Substitutions in a minibinder against ribosome-binding factor A

The target is ribosome-binding factor A from Desulfobulbaceae.

Target sequence: MSAARRKTSLPPLPGLPARTGKRRPDRIADEIRQEVAALLVAKVQDPRVAKVTILRATVTPDLSQARLYYSVFDEAAAAEAAKGLASAKGFIRSSLAKNLALRVVPALIFEHDRSLAEQEKLERIFQEIKAGEEE

Starting binder sequence: MRRRRRDRRLIRLEREILRFIERIIYIARAMIEQAELYIERAEREGNPESLKEAIEKLEEILEEIEKMIEKLEAALRELKRIIRRRERRQ

Predicted structure:
């Protein structure tokens, strides 16, 4: 993690709430999630992201990275969705810089949320139980 | 020995059903938020085409939720069958 703070020759002024003006990472993550979701609906014209739902976001404490977790209902479309998100990343980042009052815009990482794997696991368990019951 | 393995599988199945319910709720909340974005866009643009698109997106979202609910209902039916068999053996 790199320090983005500039060196100064002056000490902080006494009595100022110097450290309380920073946004909370959770609030910033929510703002980023909401803005990215809105951009995908309204501004990104790539059909490959049409089936993408942004589930949540996390932001590193130093605000250098934002991780956006997404879901694709049709797993066959997951590879194309990843390509569409990668293609739109620059536009999304530029739009975040314009629309949010952030001093530094985090690097964006899109991660496919694997909660659908739990659905597949459940179905496999049912198939195992169902096959055993046919005896 | 087989009764112990079946008990472990039942417990695992119950836990996986609970995780599945949690995931359905988690995804449905995100889909509802997405639907709100389509509605907000339709309100902002104020034209029939954006309203129609918002309605079509809502219908698509409802279809996906219905598919998830159908999977949950099937899972619960199989759980009920397993539990009824265990009760008969007691």
């Amino acid at each position: 993690m790199s320090a983005a703070r500039r060196k100064t020759s002056l000490p902080p002024l006494p009595g100022l709430p110097a450290r309380t003006g920073k946004r909370r990472p959770d609030r910033i993550a929510d703002e980023i999630r909401q803005e990215v979701a809105a951009l995908l609906v309204a501004k990104v014209q790539d059909p490959r992201v049409a089936k993408v739902t942004i589930l949540r976001a996390t932001v590193t404490p130093d605000l250098s990275q934002a991780r956006l977790y997404y879901s694709v209902f049709d797993e066959a479309a997951a590879a194309e969705a990843a390509k569409g998100l990668a293609s739109a990343k620059g536009f999304i980042r530029s739009s975040l810089a314009k629309n949010l009052a952030l001093r530094v815009v985090p690097a964006l990482i899109f991660e496919h949320d694997r909660s659908l794997a739990e659905q597949e696991k459940l179905e496999r368990i049912f198939q195992e139980i169902k096959a055993g019951e046919e005896e | 020995m087989r009764r112990r393995r079946r008990d472990r599988r039942l417990i695992r199945l119950e836990r996986e059903i609970l995780r599945f319910i949690e995931r359905i709720i988690y995804i449905a909340r995100a889909m509802i938020e997405q639907a709100e974005l389509y509605i907000e866009r339709a309100e902002r643009e104020g034209n029939p085409e954006s309203l129609k698109e918002a309605i079509e997106k809502l219908e698509e979202i409802l279809e996906e939720i219905e598919k998830m609910i159908e999977k949950l209902e099937a899972a619960l039916r199989e759980l009920k069958r397993i539990i009824r068999r265990r009760e008969r053996r007691q």

All structures and binding outcomes described here come from computational prediction, and none has been measured.

1. The starting design is the first template, meaning the best design so far, and its phenylalanine 20 is changed to tyrosine. Predicted binding is essentially unchanged. On the binder's first helix, Phe20 lies against target Gln119 and Leu122. Tyrosine keeps Leu122 and trades Gln119 for Leu116, which binder Ile24 also reaches. The added hydroxyl seems tolerated but brings no evident benefit, so the template keeps phenylalanine.

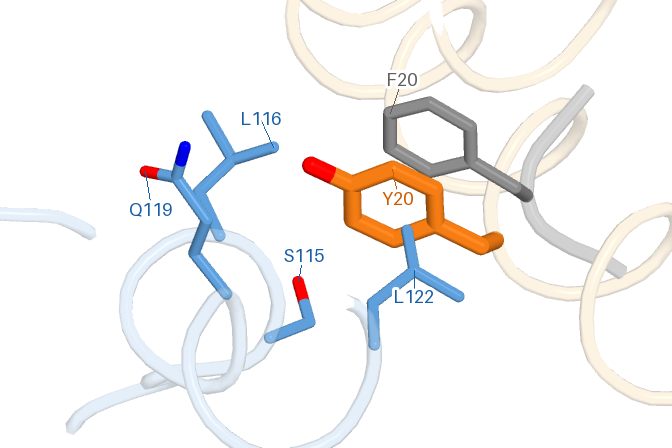
Phenylalanine 20 (gray) to tyrosine (orange), with target Ser115, Leu116, Gln119 and Leu122 in blue. These views use one predicted model apiece and draw its polar contacts as dashes; the discussion ignores those that don't recur across predictions.

2. This trial combines glutamate 16 to proline, leucine 37 to isoleucine, glutamate 64 to lysine and lysine 71 to arginine. The variant underperforms in silico and is dropped. In the template, Glu16 forms a salt bridge with target Lys121, Leu37 covers target Ala37, Ala38 and Val41, and Glu64 meets target Phe73. The variant cannot be placed reliably, so its contacts are unknown. Proline is a reasonable suspect because it interrupts a helix's backbone hydrogen bonds, but it is not tested alone.

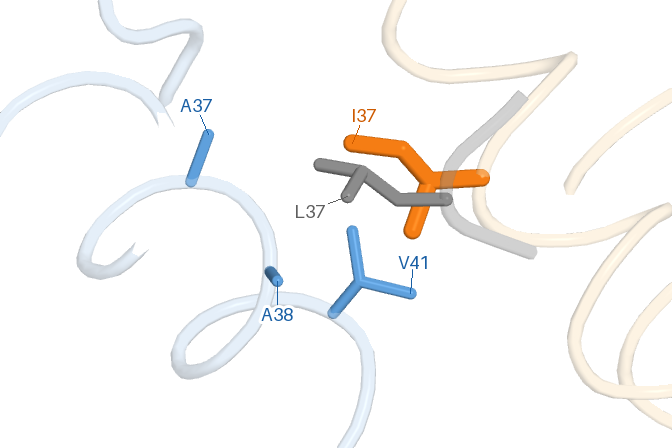
Leucine 37 to isoleucine, beside target Ala37, Ala38 and Val41.

3. Leucine 79 to tyrosine is tried alone, on the second helix. Predicted binding is improved, and this design becomes the template. Both side chains only graze target Phe126. Elsewhere, binder Ile61 gains target Phe73 while binder Arg41 loses target Ala42. These small differences do not clearly explain the gain.

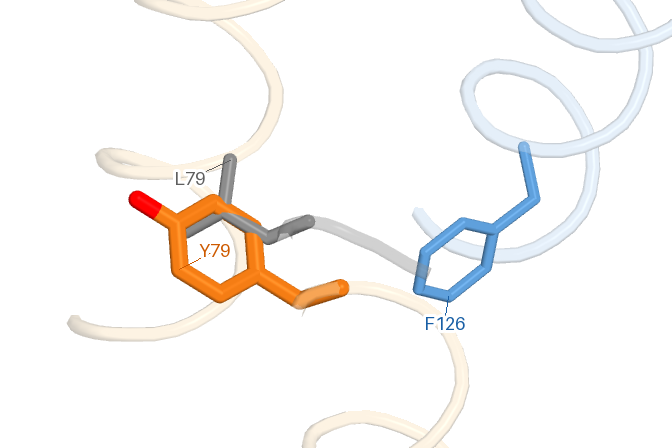
Leucine 79 to tyrosine, near target Phe126.

4. The substitutions are arginine 6 to asparagine, leucine 13 to glutamine, phenylalanine 20 to leucine and glutamate 60 to aspartate. The result is expected to be a weaker binder and is not kept. Binder Leu13 sits on a hydrophobic patch formed by target Ile125, Phe126 and Ile129. Glutamine retains only Ile129 and hydrogen bonds to the backbone of target Glu128, and the binder shifts. Its Leu20 and Asp60 still reach target Leu122 and Phe73, respectively, so the polar residue at 13 is a plausible cause, though not an isolated one.

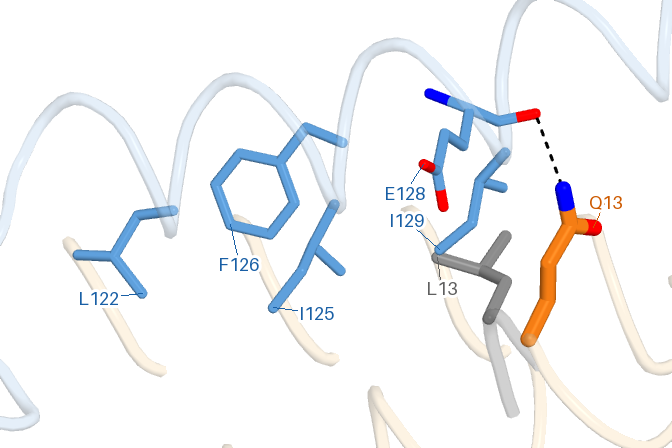
Leucine 13 to glutamine, with target Ile125, Phe126, Glu128 and Ile129.

5. Leucine 13 to arginine is the only substitution. Predicted binding is sharply reduced, and leucine stays. Arginine lies along target Glu128 and Ile129, giving up Ile125 and Phe126. The binder moves, and its Arg12 loses both target Ile125 and a salt bridge to Glu128. The likely reason is that a long, charged side chain cannot replace leucine's compact nonpolar surface on this patch.

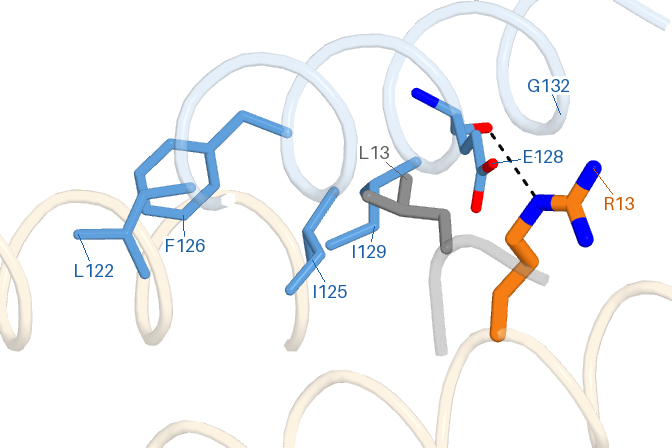
Leucine 13 to arginine, among target Ile125, Phe126, Glu128 and Ile129.

6. Changing arginine 19 to glutamate leaves predicted binding about the same. Arg19, on the first helix, has no consistent partner in this template, and glutamate only brushes target Lys121. Opposite charges can attract, but such a glancing encounter probably adds little. The template keeps arginine.

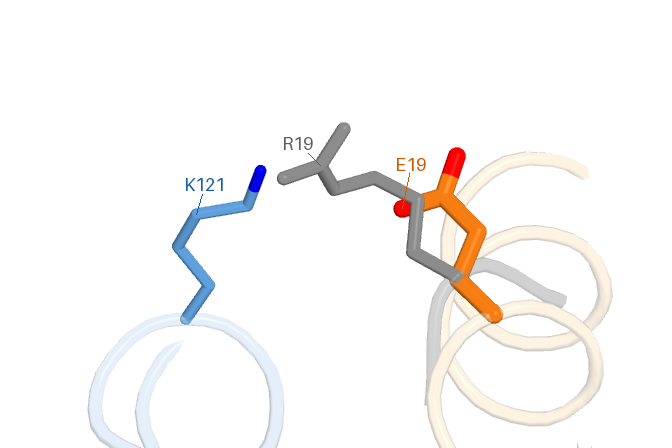
Arginine 19 to glutamate, near target Lys121.

7. Glutamate 16 to phenylalanine is paired with glutamine 34 to threonine. The pair is inferior by the score and is set aside. Phe16 preserves the contacts with target Leu122 and Ile125 and adds Lys121. The visible loss is at binder position 34, where glutamine hydrogen bonds to target Thr53 and the backbone of Val52, whereas threonine hardly reaches Thr53. Threonine may simply be too short to bond to this target strand, although Phe16 could also contribute.

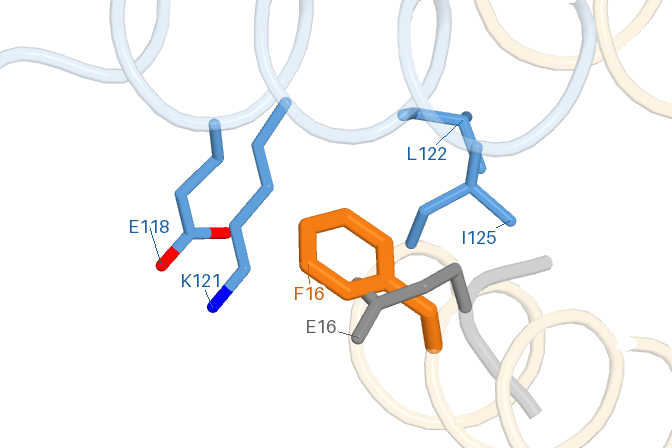
Glutamate 16 to phenylalanine, with target Glu118, Lys121, Leu122 and Ile125.

8. This trial changes arginine 9 to leucine, phenylalanine 20 to arginine, lysine 57 to asparagine and glutamate 78 to leucine. It performs on a par with the template in silico, and nothing carries forward. Leu9, Arg20 and Leu78 maintain the contacts with target Ile129, Leu122 and Phe126, respectively. Arg20 adds a hydrogen bond to the backbone of target Glu118, while Asn57 loses one to the backbone of target Ala50. Gains and losses may cancel.

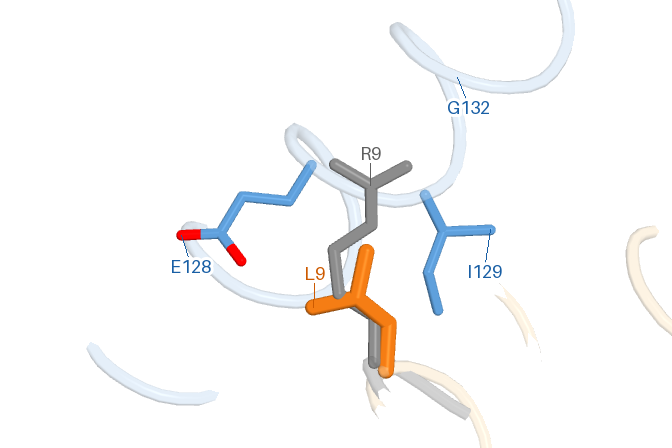
Arginine 9 to leucine, beside target Glu128, Ile129 and Gly132.

9. Tyrosine 26 to methionine, methionine 31 to threonine, tyrosine 38 to methionine and isoleucine 82 to histidine go in together. The variant is expected to be a much weaker binder and is discarded. All four original residues touch the target: Tyr26 at Leu55, Arg56 and Asp113 (a hydrogen bond), Met31 at Phe73, Tyr38 at Val41, and Ile82 at Phe126 and Ile129. No dependable arrangement emerges for the variant. Disturbing several patches at once may be too much, but the loss cannot be assigned to any one.

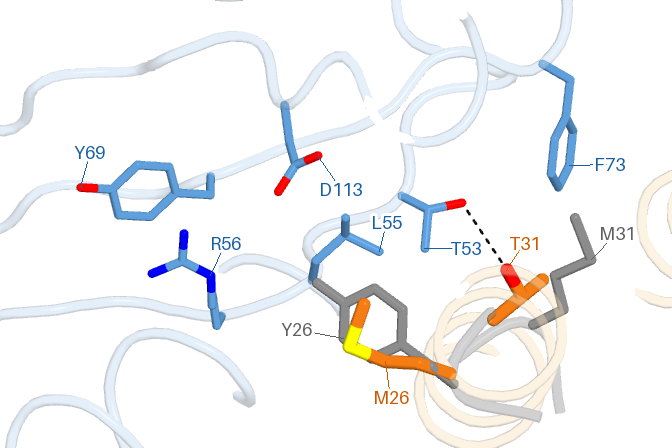
Tyrosine 26 to methionine and methionine 31 to threonine, with target Leu55, Arg56, Phe73 and Asp113.

10. With glutamate 60 to leucine and lysine 71 to tyrosine, both on the second helix, predicted binding is reduced. Leu60 still meets target Phe73, and Tyr71 keeps target Gln119 while adding a hydrogen bond to its backbone. Binder Arg23 moves from target Ser115 to Glu118. The contacts offer no clear reason for the decline, and the template stands.

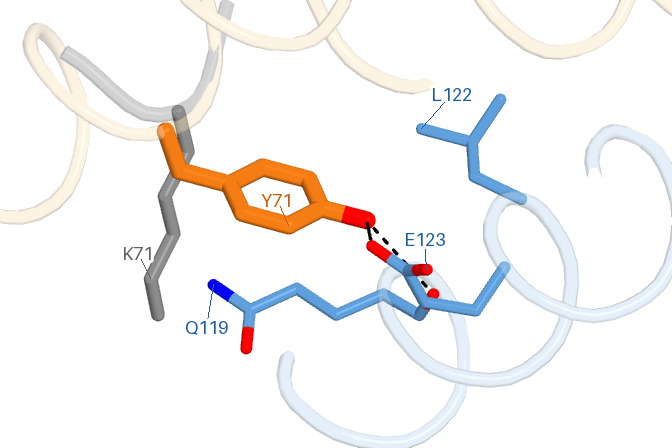
Lysine 71 to tyrosine, near target Gln119, Leu122 and Glu123.

11. The substitutions are arginine 6 to histidine, glutamate 16 to alanine, arginine 23 to asparagine and glutamate 78 to arginine. This design outperforms the template in silico and replaces it. Arg78 stays against target Phe126 and adds a salt bridge to Glu123, which glutamate could not form. Asn23 adds a hydrogen bond to the backbone of target Ser115. His6 and Ala16 make only marginal contact, so Glu16's packing against target Leu122 and Ile125 appears dispensable. The new polar interactions may explain the gain, but the credit belongs to the set.

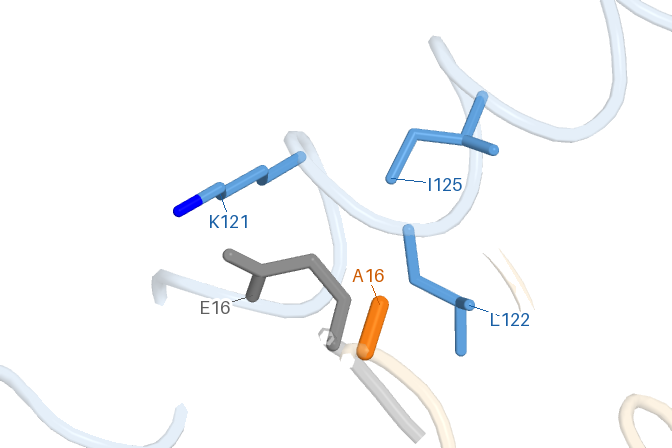
Glutamate 16 to alanine, with target Lys121, Leu122 and Ile125.

12. Glutamate 64 to arginine is combined with tyrosine 79 to glutamate, arginine 85 to glutamine and arginine 89 to tyrosine. The design is roughly level by the score and is not adopted. Arg64 still lies against target Phe73, Glu79 only skims target Phe126, and Tyr89 has no lasting contact. Gln85 gives up the salt bridge to target Glu133, suggesting that this pairing near the binder's end matters little.

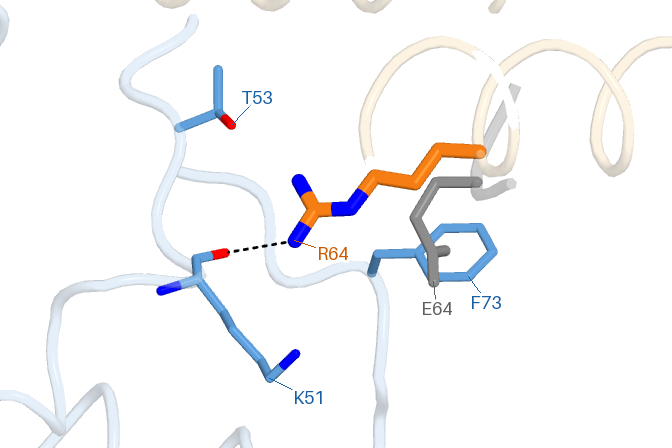
Glutamate 64 to arginine, beside target Lys51, Thr53 and Phe73.

13. This trial changes arginine 19 to glycine, leucine 37 to valine, tyrosine 38 to phenylalanine and arginine 89 to leucine. Predicted binding is greatly reduced, so none is kept. Binder Leu37 spans target Ala37, Ala38 and Val41, but the shorter valine reaches only Ala38. Binder Phe38 retains target Val41, while binder Gln34 loses its hydrogen bond to target Thr53. Glycine removes the salt bridge that Arg19 makes with target Glu118 in this template and may also loosen the helix. Thinner packing and a less stable helix could both contribute.

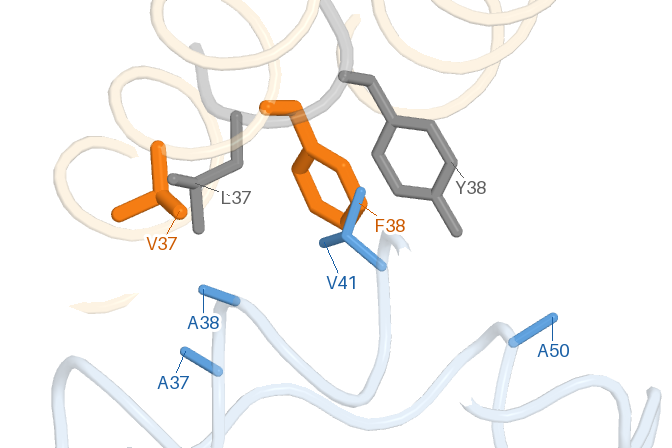
Leucine 37 to valine and tyrosine 38 to phenylalanine, with target Ala37, Ala38, Val41 and Ala50.

14. Methionine 68 to tyrosine is paired with arginine 78 to leucine. The pair is superior by the score and enters the template. Tyr68 keeps target Leu116 and also reaches Leu55, spanning a target helix and strand. Leu78 gives up the salt bridge and nestles against target Leu122, Glu123 and Phe126. The binder shifts, with its Leu10 gaining target Ile129, Leu13 gaining target Leu122, and Tyr26 bonding to target Asp30. Broader nonpolar contact probably helps, but Leu78 also appears in the neutral trial 8, so it cannot be credited alone.

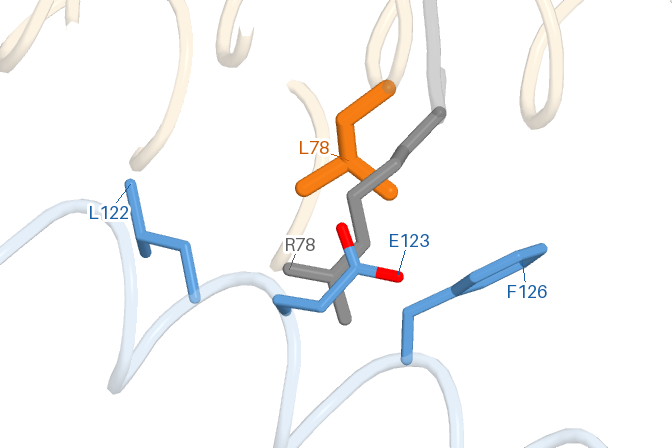
Arginine 78 to leucine, with the old binder overlaid on the new pose beside target Leu122, Glu123 and Phe126.

15. Glutamine 34 to asparagine, tyrosine 38 to valine, arginine 44 to tyrosine and glutamate 64 to isoleucine are tried together. The variant underperforms badly in silico and is dropped. Gln34 now hydrogen bonds to the backbone of target Val52 and Ile54, and the shorter asparagine holds only Ile54. Isoleucine cannot reproduce Glu64's hydrogen bonds to target Thr53, Ser71 and the Phe73 backbone. Val38 still touches target Val41, and position 44 is peripheral, so the lost bonds around the target's strands are the likelier explanation.

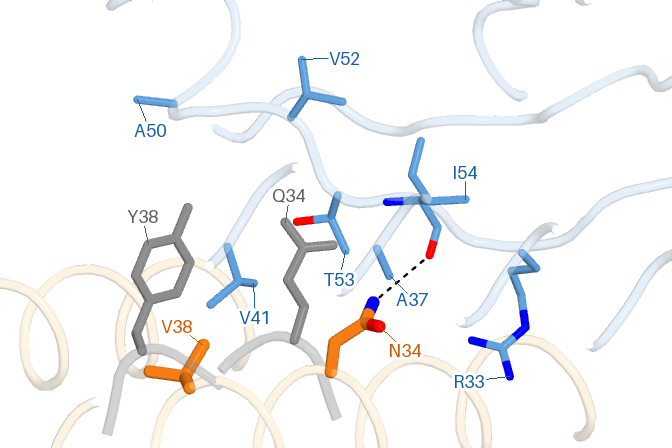
Glutamine 34 to asparagine and tyrosine 38 to valine, with target Val41, Val52, Thr53 and Ile54.

16. Leucine 13 to arginine is tested on the current template. The design is expected to be a far weaker binder, and leucine is retained. Leu13 here contacts target Leu122, Ile125, Phe126 and Ile129, of which arginine keeps only Ile129. The binder shifts, and its Arg9 and Leu10 come off target Ile129. Together with trial 5, this argues that the patch favors a nonpolar partner in both backgrounds.

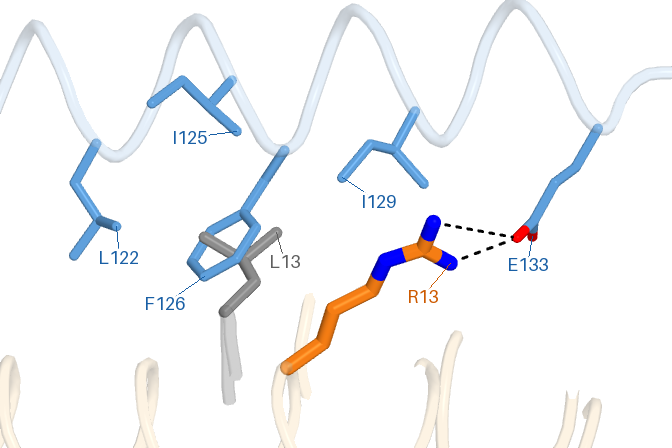
Leucine 13 to arginine, with target Leu122, Ile125, Phe126 and Ile129.

17. The substitutions are arginine 9 to asparagine, phenylalanine 20 to asparagine, alanine 30 to aspartate and glutamate 63 to phenylalanine. The set is markedly inferior by the score and is not kept. Asn9 retains target Ile129, but Asn20 leaves target Glu118, Gln119 and Leu122 for Ser115, and Phe63 loses target Phe73. Ala30 fits against target Arg33 and Leu55, whereas aspartate meets Thr53 instead. As the binder moves, its Tyr26 loses hydrogen bonds to target Asp30 and Arg33. A charge in alanine's small space may be responsible, though the other losses could matter too.

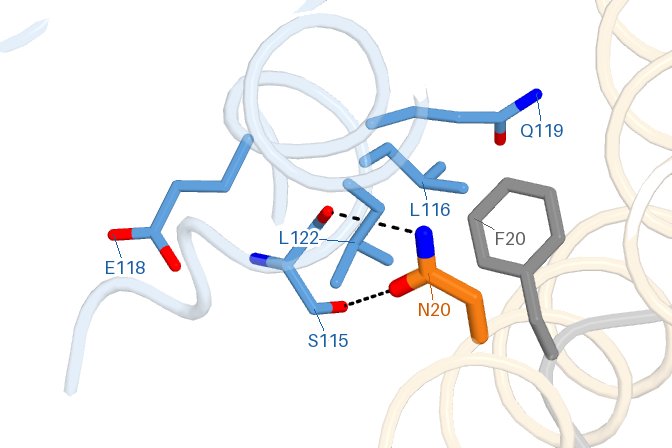
Phenylalanine 20 to asparagine, near target Ser115, Glu118, Gln119 and Leu122.

18. With glutamine 34 to lysine alone, predicted binding is reduced. Lysine bonds to the backbone of target Ala50 and Val52 but loses the bond to Ile54 and the packing against target Ala37, Val41 and Thr53. Glutamine's amide can both donate and accept hydrogen bonds, while lysine only donates. Taken with the threonine and asparagine variants, this suggests that both reach and amide chemistry matter. The template keeps glutamine.

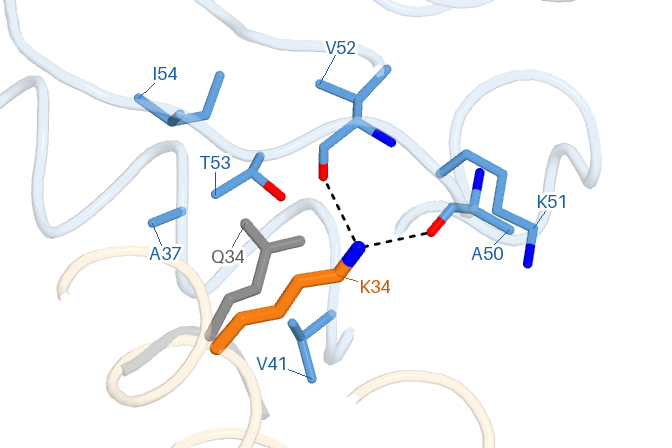
Glutamine 34 to lysine, with target Ala50, Val52, Thr53 and Ile54.

19. Arginine 85 to alanine leaves predicted binding effectively unchanged. Alanine still touches target Phe126 but cannot form the salt bridge to Glu133. As in trial 12, that bridge appears expendable, perhaps because water competes for charges at the interface edge. The template stays as it is.

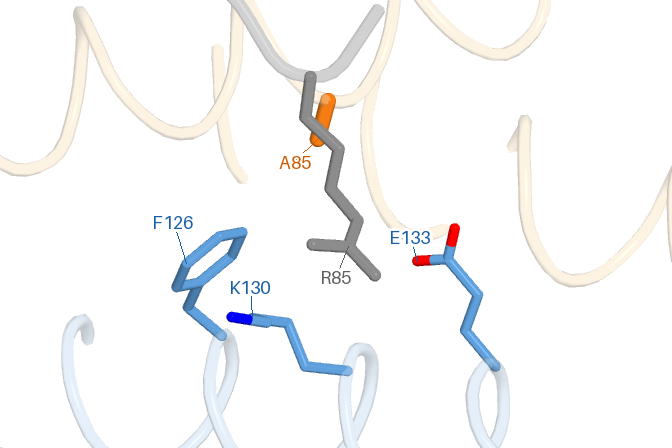
Arginine 85 to alanine, beside target Phe126, Lys130 and Glu133.

The best design overall comes from trial 14 and is expected to be a much stronger binder than the start. It carries His6, Ala16, Asn23, Tyr68, Leu78 and Tyr79 in place of the original residues.

Final binder sequence: MRRRRHDRRLIRLERAILRFIENIIYIARAMIEQAELYIERAEREGNPESLKEAIEKLEEILEEIEKYIEKLEAALRLYKRIIRRRERRQ

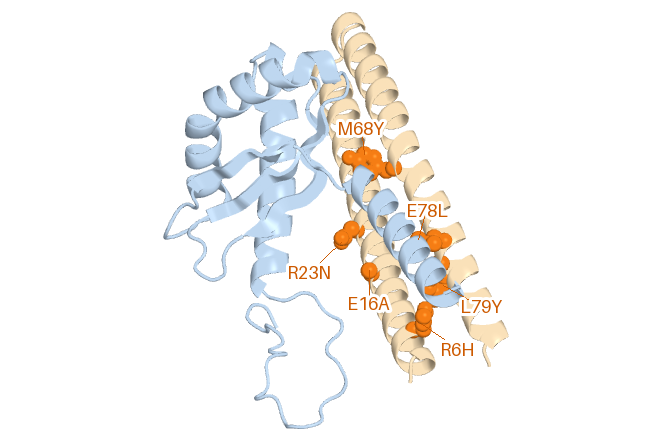
The final complex, with the target in pale blue, the binder in pale orange and side chains that differ from the start as orange spheres.

The predictions favor a binder that covers two regions of this target. The first is the hydrophobic helix face of target Leu122, Ile125, Phe126 and Ile129. Binder Leu13 is its best-supported partner, accompanied by nonpolar side chains at 10, 17, 78 and 82.

The second is the target strand around Val52 to Leu55, with neighboring Ala37, Ala38 and Val41. Here the predictions favor glutamine at binder position 34 to bond with the strand's backbone. Combined substitutions suggest, less firmly, keeping the binder's small Ala30, full-length Leu37 and hydrogen-bonding Tyr26, with an aromatic Tyr68 linking the two regions. Binder Glu64 makes hydrogen bonds in the final design, although an earlier template tolerates arginine there.

The changes to avoid in the binder are charged or polar residues at 13, shorter or donor-only side chains at 34, and probably proline or glycine within the first helix. Binder position 85 is forgiving, and position 20 accepts tyrosine or arginine in the settings tried. An extra hydrogen bond or salt bridge does not by itself promise better predicted binding.